# Fitting a nanobody to a DeoR family regulator

A tryptophan in a loop near the target's C-terminus is the landmark of this site. The target is a DeoR family transcriptional regulator from Burkholderiales, possibly just one domain of it, and the binder is a nanobody. Every structure and binding outcome here comes from computation, with nothing measured.

Target sequence: MRTRSAALAVNERQRKILERLMEAGDGGFLGGMTADKYSKITGASKATATRDLADLLQKDLLLVEGVGKATRYVVNVAGWNGTPG

Starting nanobody: QVQLVESGGGLVQPGGSLRLSCAASGFTINDFIMAWFRQAPGKEREGVSWLLAASGATTYVDSVKDRFTISRHNANNTVYLQMNMLKPEDTAIYYCAAKALLNLPGIDPTRAYWGQGTQVTVSS

Here is the predicted structure of the unmutated complex.
Amino acid sequence: MRTRSAALAVNERQRKILERLMEAGDGGFLGGMTADKYSKITGASKATATRDLADLLQKDLLLVEGVGKATRYVVNVAGWNGTPG
Amino acid sequence: QVQLVESGGGLVQPGGSLRLSCAASGFTINDFIMAWFRQAPGKEREGVSWLLAASGATTYVDSVKDRFTISRHNANNTVYLQMNMLKPEDTAIYYCAAKALLNLPGIDPTRAYWGQGTQVTVSS
């Protein structure tokens, strides 16, 4: 069996955040997830929180809502890219 | 060689129940976030329910909350969607989907993997 060296696709901070958002149910985390809330929950710096959230967005695990300073993240309930195979 | 195979669809009267199954092979569901999506005729595909299989955390779109329950059985590497109090607007092709939480050989964590779908028709 051949195993490639791999980085985690979703790190432990990101998994924790996904769990918190999912456990909050349909209303989600009130006001959505922000870099500040991410930092408070995970203990990471705001810079790390911003990068982690952007990575989850890129992976289609989160959606962004709001504009500008009101930007917040929610679990991607709309759709994952790709076609049924 | 990720494979997802849905089953359990069919024709049911309003108010009825169905349980969908999604058998996964080529990966262990605990390394993935698992989901059910649906596509009604003439509409865009929409998410229904999500499961972070390692922890058991779940979430649902509002329209199915309290009627649908996503669950898993790790020994069978299978995810389920129990659908109760079915309504005509639940009529759709239901798809099982998965996204990896690890970088594994032959698996792209930036894409979703899909089953072929199973038809659910709710009609009086």

Residues are numbered sequentially along each chain, not by an antibody scheme. That tryptophan, target W80, lies among binder I33, A35, F37, W50, A97, K99, A112 and W114. Swaps are always in the binder, and each variant is built on and compared with the best design so far, the incumbent.

## CDR3 and CDR2 along the target's N-terminal region

What do P105→I and P109→L do in CDR3, where the prolines touch target T3 and R4, and target A9, respectively? Predicted affinity is about the same, so the incumbent stays. I105 finds no steady partner and L109 still meets A9, suggesting that neither proline is essential.

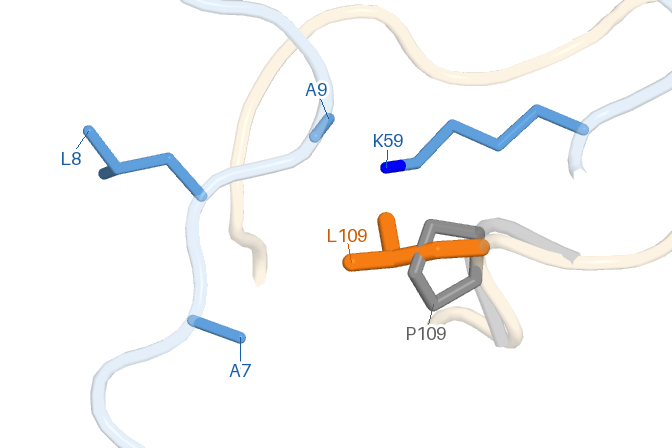
P109→L beside target A7, L8, A9 and K59, with the old side chain gray, the new one orange and target residues blue. In every panel, a dashed line is a polar contact in that particular model; the text goes by what most predictions agree on, which may be fewer bonds.

In CDR2, S55 hydrogen-bonds to target E19 and T59 touches target M22. What about S55→R with T59→M? The pair is predicted to strengthen binding and is carried forward. R55 forms salt bridges with target E12 and E19, while M59 spreads across target M22, G25, D26 and V75. Both charge pairing and added burial may contribute.

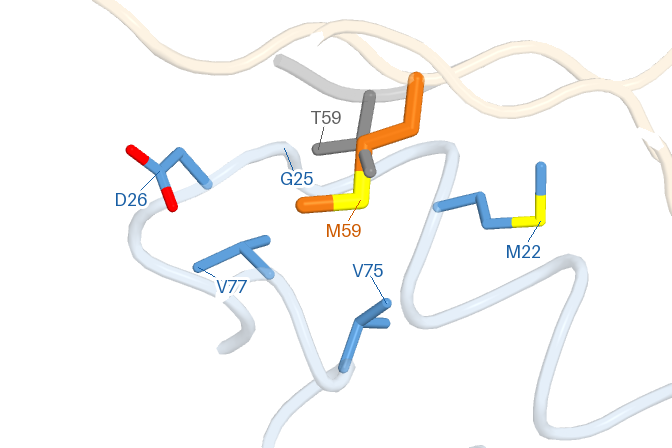
T59→M with target M22, G25, D26, V75 and V77.

Binder L101 lies against target V10 and R15, N103 against target A7 and A9, and both hydrogen-bond to the backbone there. How do L101→K and N103→D fare? They are predicted to destabilize the complex severely, and no reliable binding mode emerges. Charges may suit this largely nonpolar stretch poorly, especially a lysine near R15.

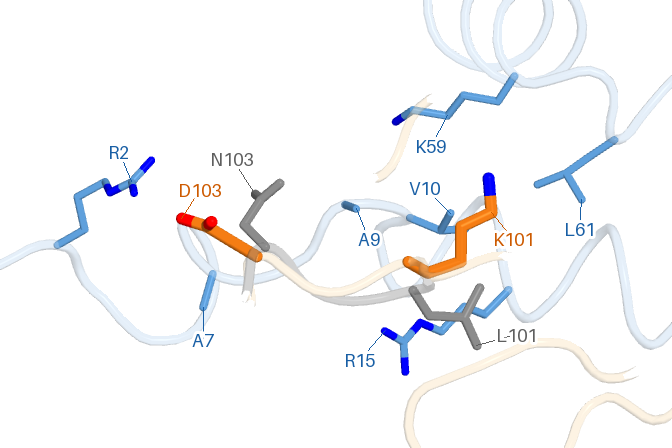
L101→K and N103→D, laid onto the earlier design's pose, near target A7, A9, V10 and R15.

Binder M59 covers target M22, G25, D26 and V75. What happens with M59→H alone? Predicted affinity is lower. Histidine keeps only M22, and binder R55 loses its bridge to target E12. A rigid, polar ring probably cannot follow this surface as methionine does.

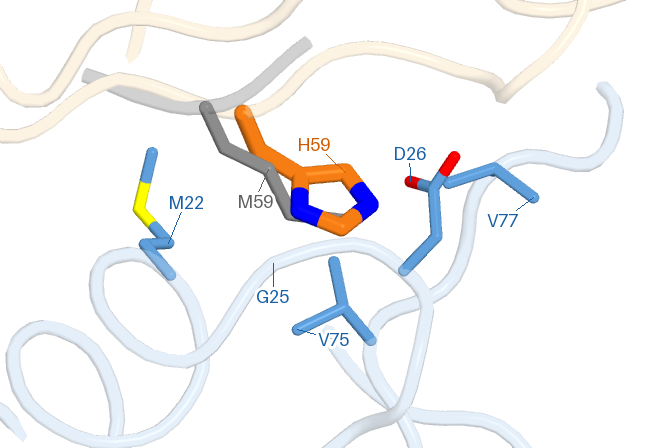
M59→H with target M22, G25, D26, V75 and V77.

What if R55→S and M59→T restore the original residues at the glutamates and the M22 patch, while L102→T changes a contact with target L8? This variant comes out behind in the prediction. The salt bridges vanish, T59 reaches only M22, and T102 merely grazes target A9 and R15. Shorter side chains apparently leave too much uncovered.

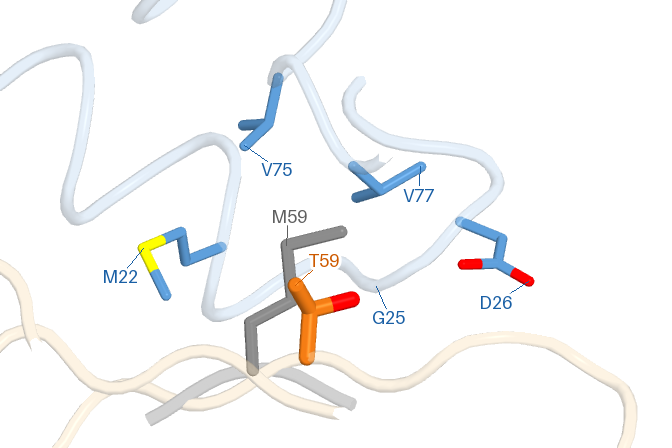
M59→T with target M22, G25, D26, V75 and V77.

## Around target W80 and the neighboring surfaces

Binder W50 and K99 flank target W80, with K99 also touching target L61 and bonding to the backbone of target K59, while A57 rests on target E19. How do W50→N, A57→R and K99→W fare? The variant is a far poorer predicted binder, with no dependable placement. Lost aromatic contact, a lost hydrogen bond or crowding could each be responsible.

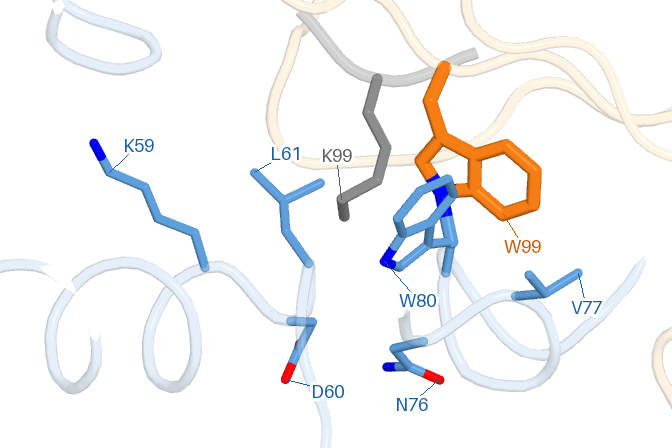
K99→W among target K59, D60, L61 and W80.

What follows from A97→G, L102→Y and N103→I, at residues that meet target W80, L8, and the A6 to A9 stretch, respectively? Predicted affinity is much lower, and the model cannot settle on a complex. Glycine may leave a gap at W80, or tyrosine may be too bulky, but the swaps cannot be separated.

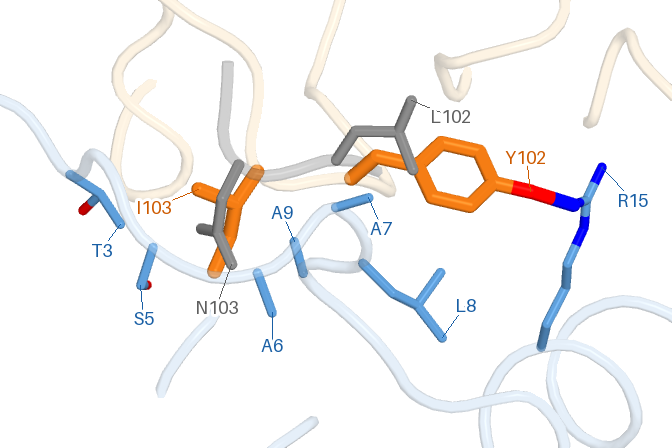
N103→I and L102→Y along target A6, A7, L8, A9 and R15.

Consider R55→S at the target glutamates, T58→A at a residue that skims target M22, and L101→F beside target V10 and R15. What results? The set is predicted to weaken binding. F101 keeps its backbone bonds to target A9 and V10 and adds target L18, but S55 makes no salt bridges, which plausibly outweighs any gain.

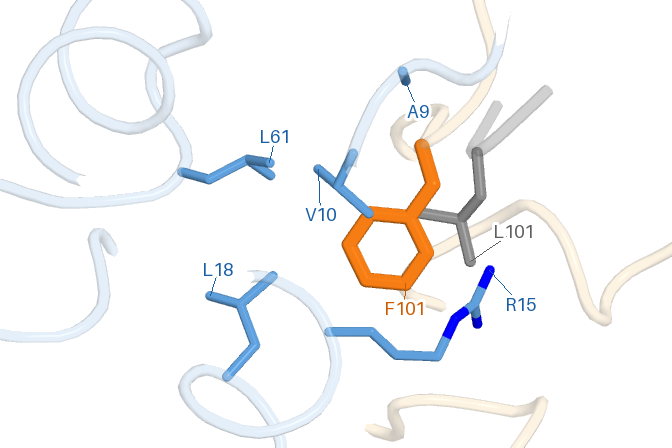
L101→F with target A9, V10, R15, L18 and L61.

How do M59→V, on the target's M22 patch, and K99→M, beside target K59, L61 and W80, play out? The variant falls far behind in the prediction, without a trustworthy docked structure. Valine has less reach, and methionine lacks the amine that bonds to the K59 backbone, so either could matter.

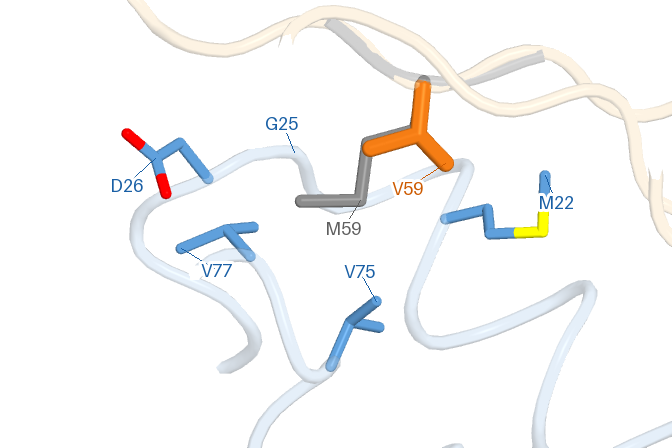
M59→V, laid onto the earlier design's pose, near target M22, G25, D26 and V75.

## CDR3 and CDR1 near target K59 and L61

Binder T110 has no steady target contact. What does T110→R do? It is predicted to stabilize the complex, and this variant becomes the incumbent. R110 only brushes target K59, and binder A57 gains contact with target M22. These small changes do not readily explain the gain.

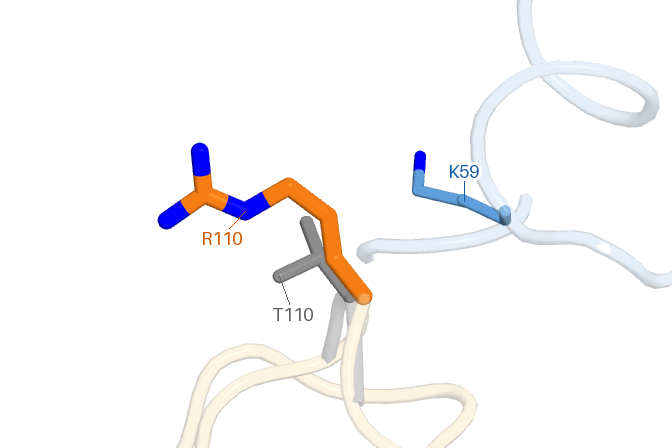
T110→R near target K59.

In CDR1, I33 touches target L61 and W80, while in CDR3, L102 touches target L8 and N103 bonds to the backbone of target A7. What about I33→M, L102→I and N103→I? Predicted affinity is higher, and all three are kept. M33 also reaches target M22, I102 makes only light contact, and I103 retains the backbone pairing while lying along target A7, L8 and A9. Broader nonpolar coverage is a likely reason. N103→I was therefore probably not the sole cause of the earlier loss alongside A97→G and L102→Y.

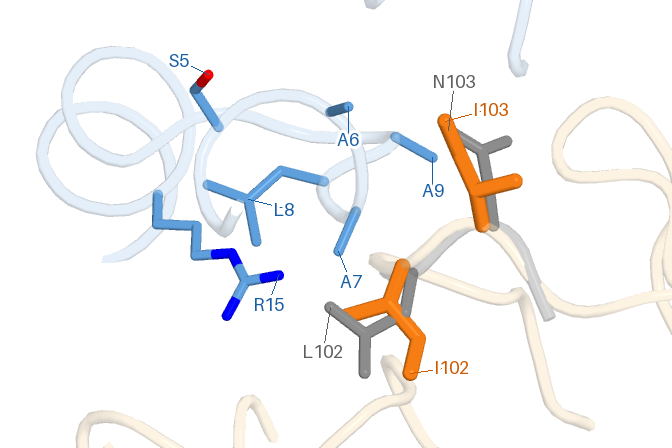
N103→I and L102→I along target A6, A7, L8, A9 and R15.

## The surface from target W80 to the E19 helix

Binder A35 sits against target W80, and L51 skims target M22. What is the effect of A35→G with L51→E? The result is a poorer predicted binder. G35 hardly reaches W80, E51 gains nothing, and binder R55 loses its bridge to target E12. The missing methyl group or the added charge may unsettle the fit.

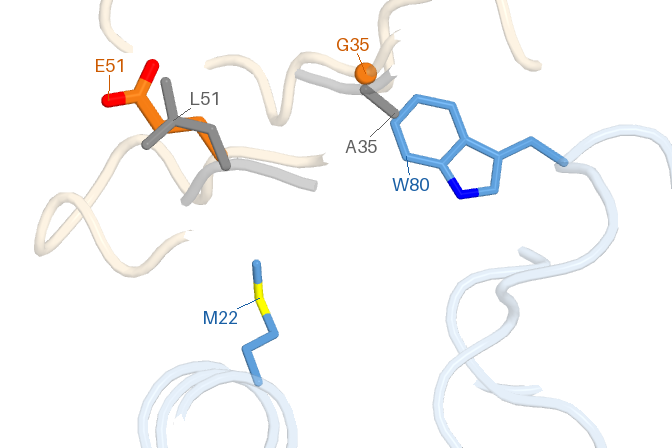
A35→G and L51→E with target M22 and W80.

Binder A57 rests on target E19 and M22. How does A57→G fare by itself? It is predicted to weaken binding sharply. Glycine keeps only faint contact with either residue, and binder R55 slips off target K16. The methyl group probably fills a small space and may also steady CDR2.

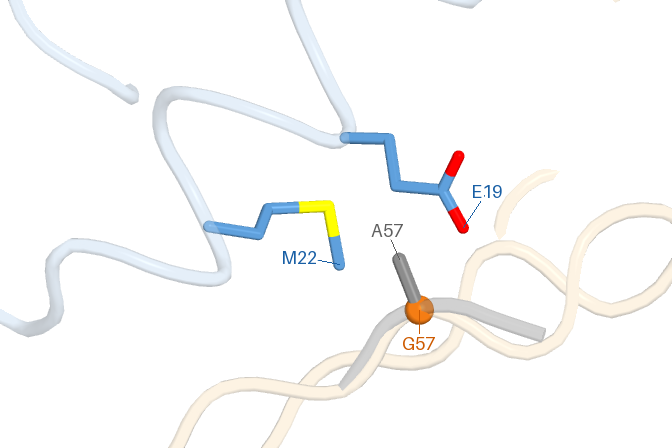
A57→G beside target E19 and M22.

Binder L52 also lies on target E19 and M22, next to R55 and its salt bridges. What do L52→Y and R55→K bring? Predicted affinity is far lower. Y52 adds target R15, but K55 touches only E19 and forms no bridge. Positive charge alone seems insufficient, though the larger tyrosine may share the blame.

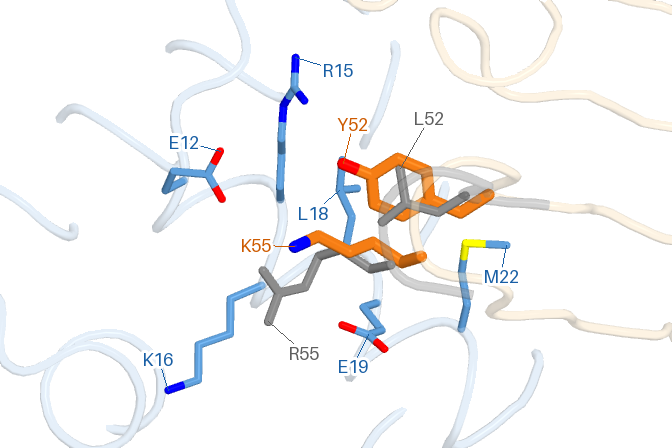
L52→Y and R55→K with target E12, R15, K16, E19 and M22.

## CDR3 contacts and the CDR2 strands

What about I103→F, along target A7 to A9, with P109→E, at target A9 and K59? Predicted binding is essentially unchanged, and the incumbent remains. Both new residues keep the same partners, and E109 forms no salt bridge with K59. These positions seem to have room for different side chains.

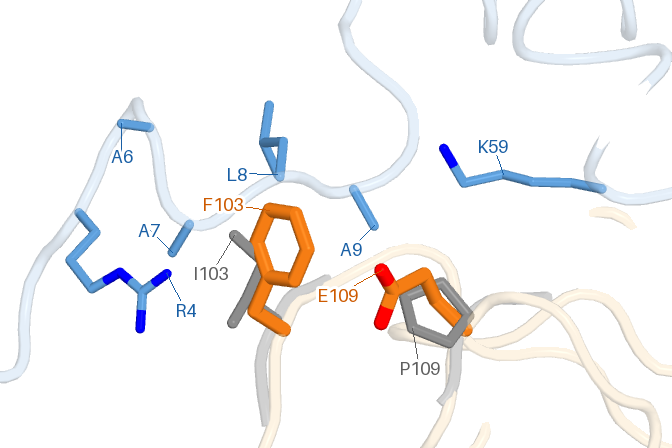
I103→F and P109→E with target A7, L8, A9 and K59.

Binder W50 touches target V77 and W80, and T58 skims target M22. How do W50→F and T58→V compare? They come out ahead in the prediction and are carried forward. Their own partners are unchanged, but binder M59 regains target D26 and binder V61 regains target V77. The smaller ring may allow closer seating, although valine could also help by favoring the strand.

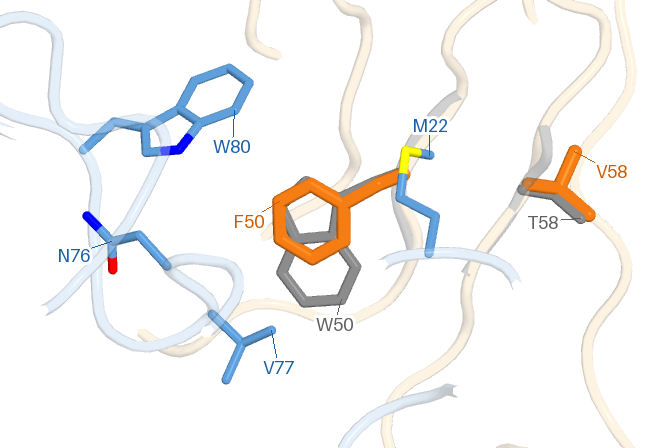
W50→F and T58→V with target M22, N76, V77 and W80.

In this incumbent, L51 skims target M22, I102 touches target A6, and R110 lies against target Q58 and K59, hydrogen-bonding to Q58. What follows from L51→I, I102→M and R110→S? They are predicted to destabilize the complex. I51 stays peripheral and M102 adds target L8, but S110 gives up Q58 and K59 for a backbone bond to target N81. Losing arginine is a plausible cause, given its earlier benefit alone.

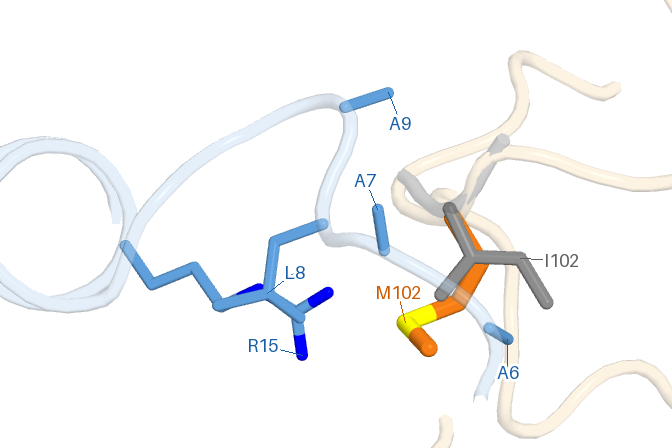
I102→M with target A6, A7, L8, A9 and R15.

## The whole interface

The best design carries I33→M, W50→F, S55→R, T58→V, T59→M, L102→I, N103→I and T110→R. It is a far better predicted binder than the start, with a confidently modelled interface.

Final nanobody: QVQLVESGGGLVQPGGSLRLSCAASGFTINDFMMAWFRQAPGKEREGVSFLLAARGAVMYVDSVKDRFTISRHNANNTVYLQMNMLKPEDTAIYYCAAKALIILPGIDPRRAYWGQGTQVTVSS

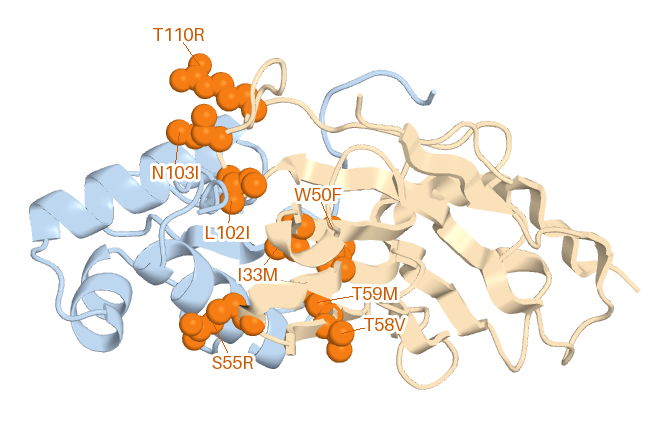
The final complex, with the target pale blue, the binder pale orange and side chains that differ from the start as orange spheres.

The predictions favor a close nonpolar cradle for target W80, built from binder M33, A35, F37, F50, A97 and W114, with K99 reaching the backbone of target K59. At the target's E19 helix, they favor arginine at binder 55 for the glutamates, leucine at 52, alanine at 57 and a long, flexible methionine at 59. In CDR3, they favor nonpolar residues at 101 and 103, whose backbones pair with the target's A7 to V10 stretch, and arginine at 110.

The modelled losses argue most directly against glycine at binder 57 and histidine at 59. Combined swaps also caution against glycine beside target W80, replacing binder R55 or K99, and charges at binder 101 and 103.